The target was a nicotinamide-nucleotide amidohydrolase family protein from Actinomycetota.

Target sequence: MQTAPELINALKQRGETVSTVESLTGGLLCASLTDVAGSSAVVRGGVVAYTIDAKRDVVAVDPALLREHGAVSAQVAVALADRILAIFGSTWALSTTGVAGPATQEGKPVGTVFVGVSGPYSEVLELHLEGDRYDIRQQTCQAAMELLLRALEYEREAVSLE

Starting minibinder: REIIIITVTIGDRTYTYEFRVEDGKLIVVRGGDLEGVEVENLVEALRRIREDVRRDDDDDDDDDRRRRRPLKFRIYRQIEP

The predicted pose of the binder on its target:
Amino acid sequence: MQTAPELINALKQRGETVSTVESLTGGLLCASLTDVAGSSAVVRGGVVAYTIDAKRDVVAVDPALLREHGAVSAQVAVALADRILAIFGSTWALSTTGVAGPATQEGKPVGTVFVGVSGPYSEVLELHLEGDRYDIRQQTCQAAMELLLRALEYEREAVSLE
Amino acid sequence: REIIIITVTIGDRTYTYEFRVEDGKLIVVRGGDLEGVEVENLVEALRRIREDVRRDDDDDDDDDRRRRRPLKFRIYRQIEP
């Protein structure tokens, strides 16, 4: 089964929801999720916070984080996911930020990507992807969906430990 | 090379545990009394960290209201291509 249908089905079975906030992927992650028939049961929505100003002004990421770490950073990926989780009131939130190329950004090489998940389980993933702009954006979407699938598995096991 | 950092917050305190991944297992590189400990997977790491943090928190304060403050975990993972 492809990753998006698998993720949508898992969320449906759990009665849980997801929202997205995307930079480098430009809405592709949310589109990948909504391509699945019946996804409206679990996808609350998404925001494309493509520029630094949009991250500050639309998503309300702390300007100090943006100044200190740059938009392509673990700290901003976390802040984005946390903010969108609160904005949509979803169970989970996914964030993407990174350098799709062809130019570098913030002194970071093409393929530097951060993917965050926030919710009952929280993680940020730093990736160093290969390929062109299209490849990097597609790999990022795949990594984000896989991260949430793993988060569902880890939360189930971690809750049983309490 | 895969790097895992787990940050745990309880009240105003923050604890940080760094792991390297070796042969599919996690080894604590930095993390107080857990340094050098080997665990099978992330779930076991979280269990050991919870025990370590809870023991330290209990030692510092006998107030019953504060003994069961929630733990908030955040994981950072870096994966090389």
């Amino acid at each position: 089964m492809q990753t998006a249908p698998e993720l949508i089905n898992a969320l449906k079975q759990r009665g849980e929801t997801v929202s997205t906030v995307e930079s480098l992927t430009g809405g592709l992650l949310c589109a990948s999720l909504t391509d699945v028939a019946g996804s409206s049961a679990v996808v609350r929505g998404g925001v494309v916070a493509y520029t630094i100003d949009a991250k500050r002004d639309v998503v309300a990421v702390d300007p100090a984080l943006l100044r200190e770490h740059g938009a392509v950073s673990a700290q901003v990926a976390v802040a984005l996911a946390d903010r969108i989780l609160a904005i949509f009131g979803s169970t989970w939130a996914l964030s993407t930020t990174g350098v799709a190329g062809p130019a570098t950004q913030e002194g970071k090489p093409v393929g530097t990507v951060f993917v965050g998940v926030s919710g009952p389980y929280s993680e940020v993933l730093e990736l160093h992807l290969e390929g062109d702009r299209y490849d990097i954006r597609q790999q990022t979407c795949q990594a984000a969906m896989e991260l949430l699938l793993r988060a569902l598995e880890y939360e189930r096991e971690a809750v049983s430990l309490e | 090379r895969e790097i895992i950092i787990i940050t745990v917050t309880i009240g105003d305190r923050t604890y940080t545990y760094e792991f390297r991944v070796e042969d599919g297992k996690l080894i604590v590189v930095r993390g107080g009394d857990l340094e050098g400990v080997e665990v099978e997977n992330l779930v076991e790491a979280l269990r050991r960290i919870r025990e370590d943090v809870r023991r330290d928190d209990d030692d510092d304060d006998d107030d019953d209201r504060r003994r069961r403050r929630p733990l908030k975990f955040r994981i950072y993972r870096q994966i090389e291509p």

All structures and outcomes described here were computed predictions, and binding was never measured.

The first design combined R74Q and R77Y and severely underperformed the starting binder in silico. Originally, binder Arg74 formed a salt bridge with target Asp82, while binder Arg77 formed one with target Glu123 and paired its backbone with the target's strand. The variant could not be placed reliably. Losing both bridges may have contributed, but the two edits could not be judged separately.

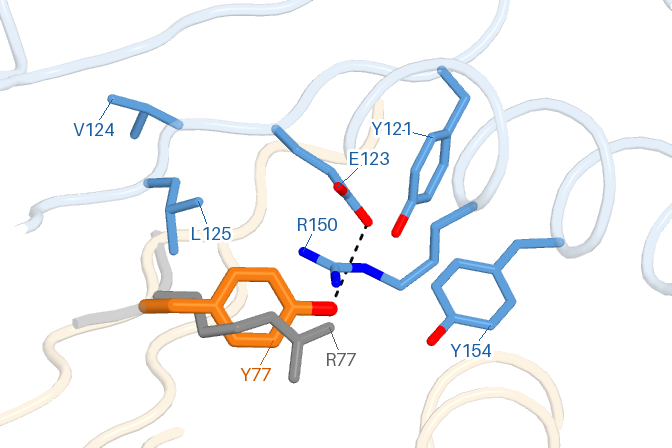
R77Y, with the old side chain in gray, the new one in orange, and target residues including Glu123, Leu125 and Arg150 in blue. In every panel, a dashed line is a polar contact in that particular model; the description keeps to bonds found in a majority of the models.

With E40D and Y76F, the modelled interaction got weaker. Binder position 40, in a loop, made no lasting target contact with either side chain. Binder Phe76 still lay against target Ala74, Val124 and Glu126 but lacked the tyrosine's hydrogen bond to Glu126, suggesting that the hydroxyl mattered.

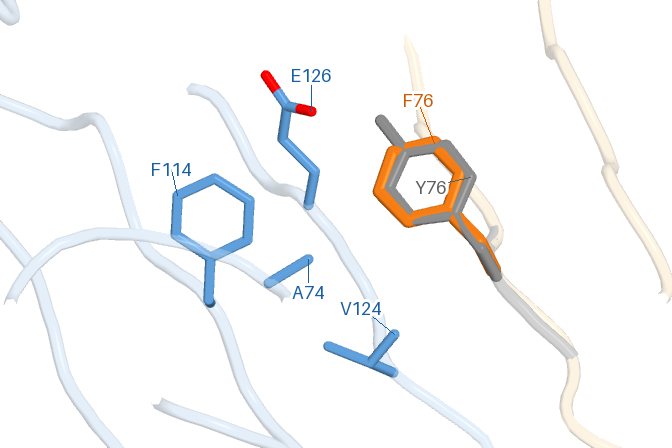
Y76F among target Ala74, Val124 and Glu126.

Two charge reversals, R50E and R74E, made the modelled interaction far weaker. Arg50, on the binder's first helix, had hydrogen-bonded to the backbone of target Leu161. That bond and the bridge to target Asp82 both disappeared, and the glutamates only grazed the target. Repulsion from Asp82 may have added to the cost.

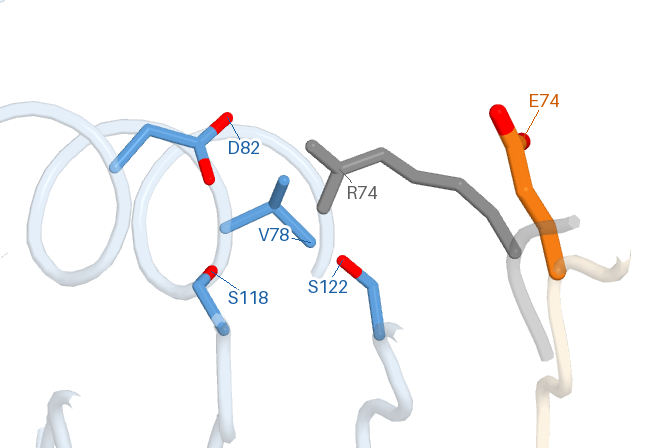
R74E near target Asp82 and Ser122.

A design carrying R50Y, R74Y and R77K underperformed in silico. Binder Tyr50 kept the bond to target Leu161, and binder Tyr74 traded a salt bridge for contact with target Val78 and Val124. Binder Lys77 preserved the backbone pairing but not the bridge to target Glu123. New hydrogen bonds from binder Lys72 and Phe73 apparently did not compensate.

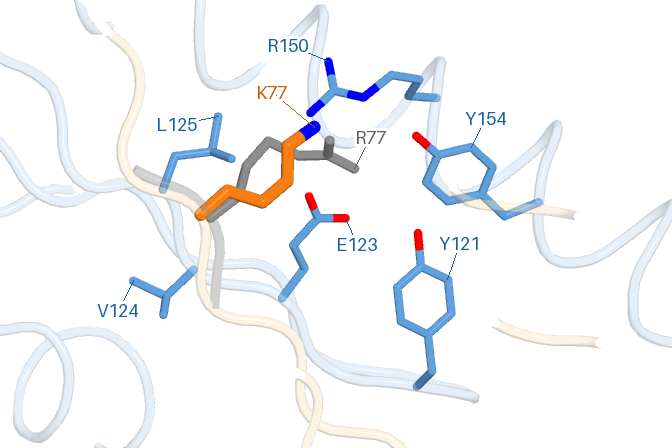
R77K beside target Glu123, Leu125 and Arg150.

R47Y with I75Y weakened the modelled interaction sharply, leaving no dependable binding arrangement. Binder Arg47 had rested on target Leu161, and binder Ile75 on target Tyr121 and Glu123. A bulky ring at position 75 might have crowded the paired strands, although the helix edit could also have been responsible.

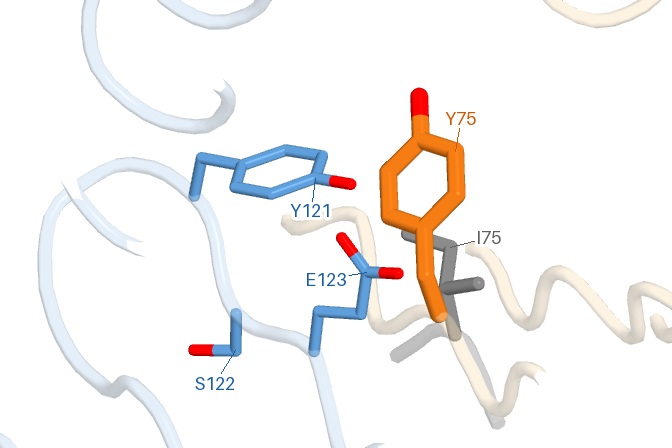
I75Y next to target Tyr121, Ser122 and Glu123.

Q78K and P81V left the modelled interaction essentially unchanged, so the starting binder remained the current lead. Binder Lys78 added a salt bridge to target Glu126, which the glutamine had simply touched, while binder Val81 lost most of the proline's contact with target His128. A gain and a loss may have cancelled.

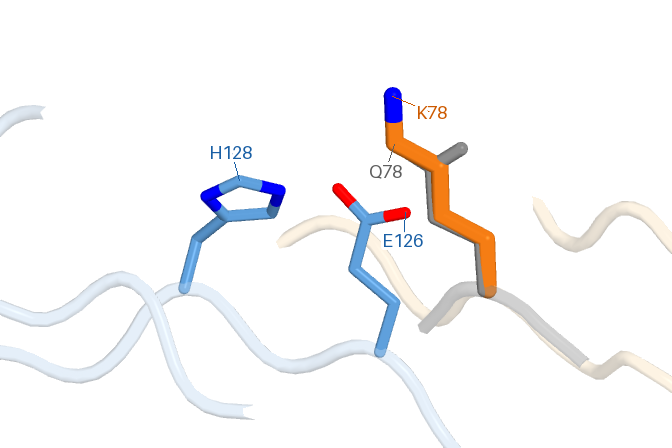
Q78K with target Glu126 and His128.

Pairing I75V with Q78K gave a design that outperformed the start in silico and became the current lead. Binder Val75, smaller than isoleucine but likewise β-branched and suited to a strand, retained contact with target Tyr121 and Glu123 and backbone bonds to Ser122 and Val124. Binder Lys78 again bridged to target Glu126, a plausible source of the gain, though neither edit was tested alone.

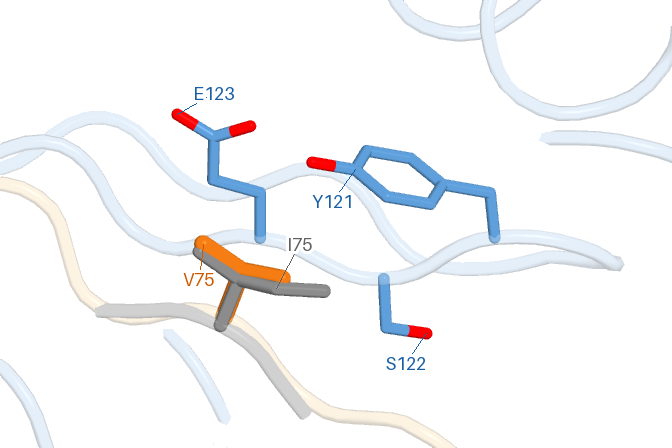
I75V beside target Tyr121, Ser122 and Glu123.

Adding F73W and R74Q made no appreciable difference in silico, and the current lead stood. Binder Trp73 reached target Val159, whereas the phenylalanine had only brushed target Ser122. Binder Gln74 touched target Val78 and Ser122 but gave up the Asp82 bridge, and binder Arg50 lost its bond to target Leu161, perhaps offsetting the new contacts.

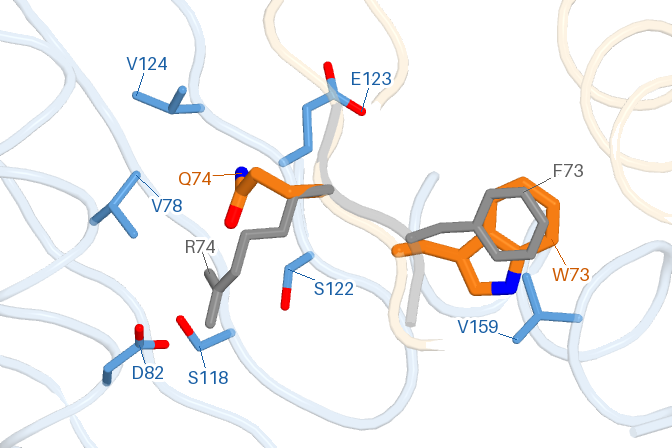
F73W and R74Q with target Val78, Asp82, Ser122 and Val159.

The modelled interaction got weaker with Y76F, R77K and I79L. Each edit was conservative, yet each removed something. Binder Phe76 lost the hydrogen bond to target Glu126, and binder Lys77 lost the arginine's links to target Glu123 and Tyr154. Binder Leu79 only skimmed the surface, where isoleucine had lain against target Leu125 and Leu127 and paired with the Glu126 backbone.

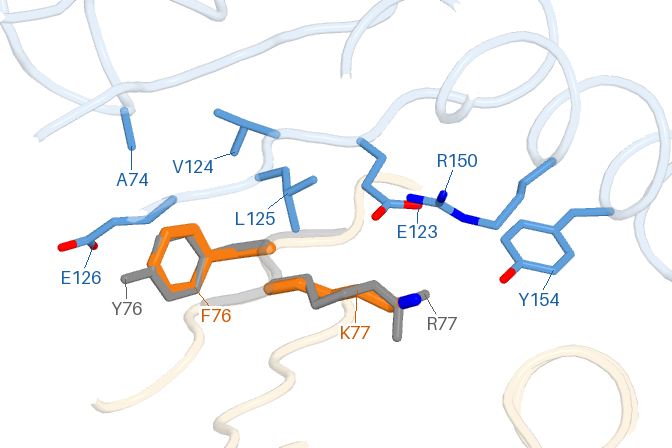
Y76F and R77K near target Glu123, Glu126 and Tyr154.

Together, V43T, R50M and R77Y underperformed the current lead by a wide margin in silico, and the binder's placement became uncertain. Threonine added polarity where binder Val43 had met target Tyr154 and Glu157. Methionine could not supply the side-chain hydrogen bonds of binder Arg50, nor tyrosine the salt bridge of binder Arg77, so any of the three may have contributed.

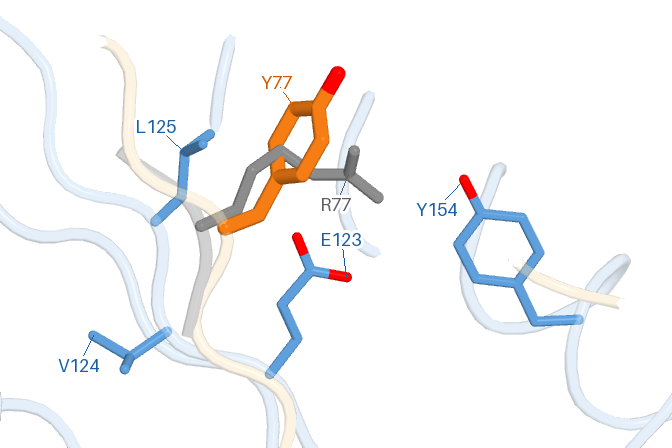
R77Y overlaid on the earlier design's pose, with target Glu123, Leu125 and Tyr154.

L42M, V43I and R74Q strengthened the modelled interaction, and all three were carried forward in the current lead. Binder Met42 still leaned on target Tyr154, and binder Ile43 on target Tyr154 and Glu157. Binder Gln74 stayed against target Ser122 without the Asp82 bridge, while binder Arg77 gained packing against target Glu123 and binder Arg50 lost its bond to target Leu161. The helices may have fitted more snugly, but the contacts did not clearly explain the gain.

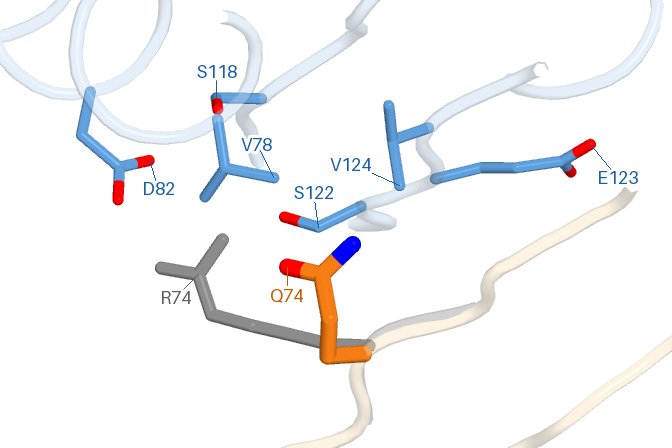
R74Q near target Val78, Asp82 and Ser122.

A design with R50K and K72P roughly matched the current lead in silico and was not kept. Binder Lys50 hydrogen-bonded to the backbone of target Ala158 and Ser160, where arginine had made only glancing contacts, but binder residues 74 and 77 lost some packing. Binder Lys72 had scarcely engaged the target, which may explain why proline was tolerated.

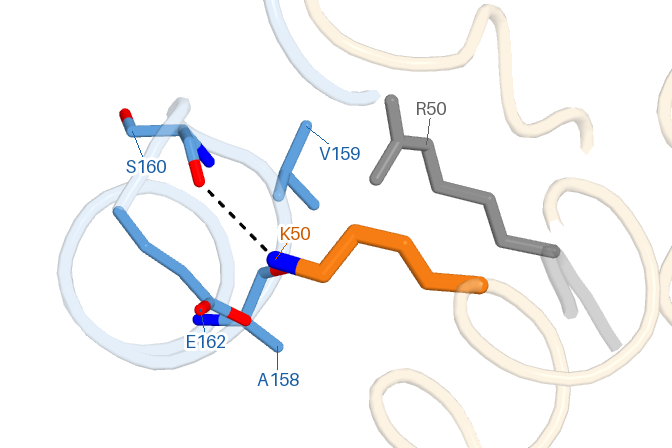
R50K with target Ala158, Ser160 and Glu162.

After R50W, Y76M and R77L, the modelled interaction was much weaker, and no trustworthy complex emerged. The edits removed binder Tyr76's ring and its hydrogen bond to target Glu126, along with binder Arg77's bridge to target Glu123. Hydrophobic side chains were probably poor partners for these glutamates.

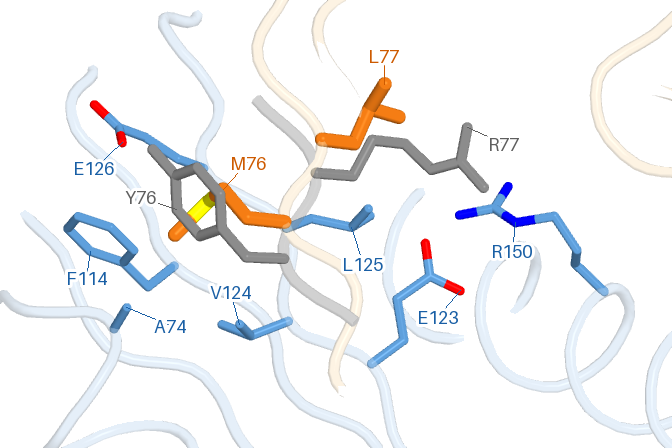
Y76M and R77L beside target Glu123, Val124 and Glu126.

The combination of L46K, V75T and K78Q underperformed in silico. Binder Lys46 still touched target Tyr121 but put a charge in place of a hydrophobic side chain. Binder Thr75 kept its backbone bonds yet lost contact with that same ring, and binder Gln78 gave up the bridge to target Glu126. Both the added polarity and the lost ion pair could have mattered.

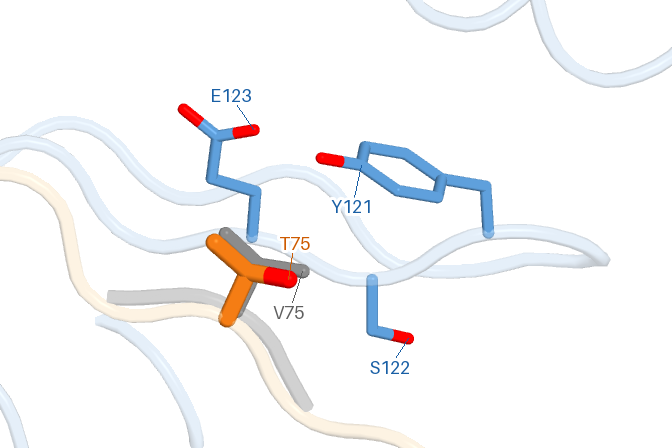
V75T next to target Tyr121, Ser122 and Glu123.

R50E, Y76M and R77A greatly weakened the modelled interaction, and the variant found no convincing position on the target. Alanine at binder position 77 could not bridge to target Glu123, and binder Met76 offered no hydroxyl to target Glu126. Binder Glu50 may also have been repelled by target Glu162.

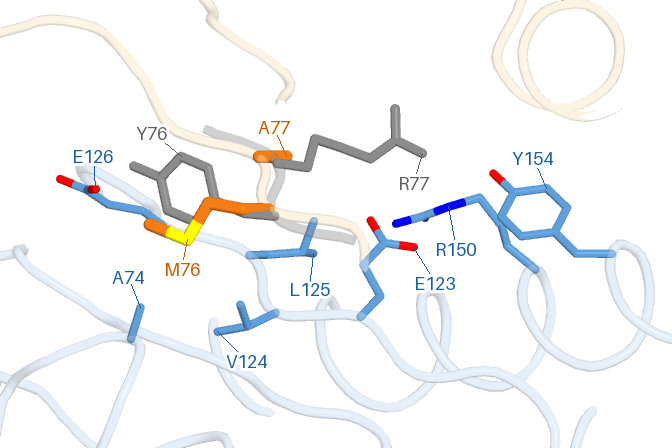
Y76M and R77A among target Ala74, Glu123, Leu125 and Glu126.

F73W alone outperformed the current lead in silico and was kept. Binder Phe73 had hardly touched target Ser122, whereas the larger indole settled against target Val159. Binder Arg47 also gained contact with target Ala158, and binder Arg50 regained its bond to target Leu161, although binder Arg77 lost some packing. Added hydrophobic contact probably helped. The same edit had been neutral alongside R74Q before positions 42 and 43 changed, so its benefit may have depended on context.

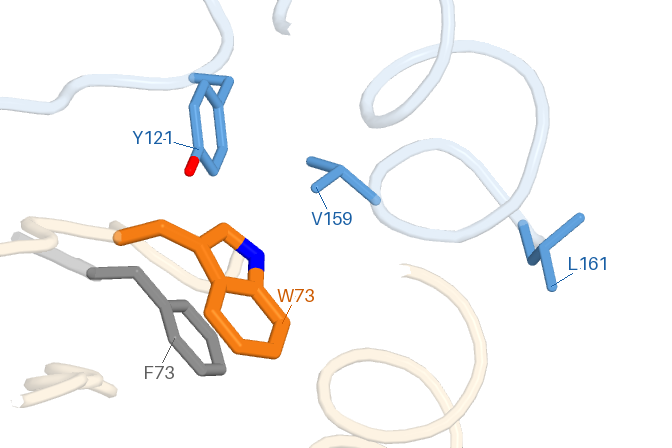
F73W with target Tyr121, Val159 and Leu161.

This design was the best overall and far outperformed the start in silico, with a confidently predicted interface. It carried L42M, V43I, F73W, R74Q, I75V and Q78K.

Final sequence: REIIIITVTIGDRTYTYEFRVEDGKLIVVRGGDLEGVEVENMIEALRRIREDVRRDDDDDDDDDRRRRRPLKWQVYRKIEP

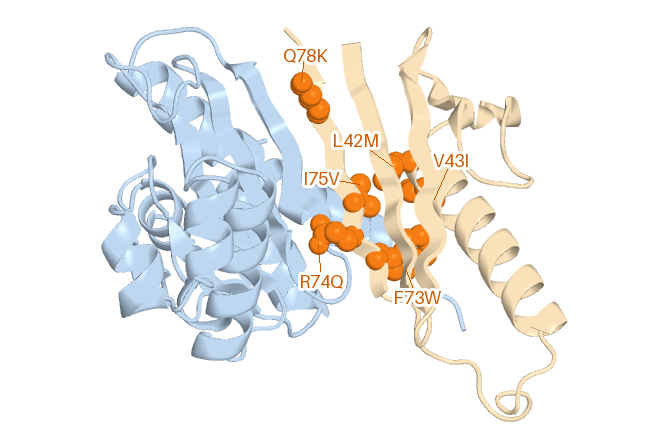
The whole final complex, with the target in pale blue, the binder in pale orange, and side chains that differ from the start as orange spheres.

The predictions favored a binder strand whose residues 75, 77 and 79 paired with the backbone of target Ser122, Val124 and Glu126. The target's glutamates were best met by polar partners: binder Arg77 for Glu123, and binder Tyr76 and Lys78 for Glu126. Hydrophobic contacts surrounded them, with binder Trp73 on target Val159, a compact binder Val75 on target Tyr121, and binder Ile79 on target Leu125 and Leu127. On the binder's helix, nonpolar residues at 42, 43 and 46 covered target Tyr154, while binder Arg47 and Arg50 bonded to target Glu157 and Leu161. Binder position 74 did not need its salt bridge, and position 50 tolerated lysine. The predictions disfavored designs that replaced binder Tyr76 or Arg77, put glutamate at 50 or 74, or made 75 bulky or polar, although each of those changes was tested only alongside other edits.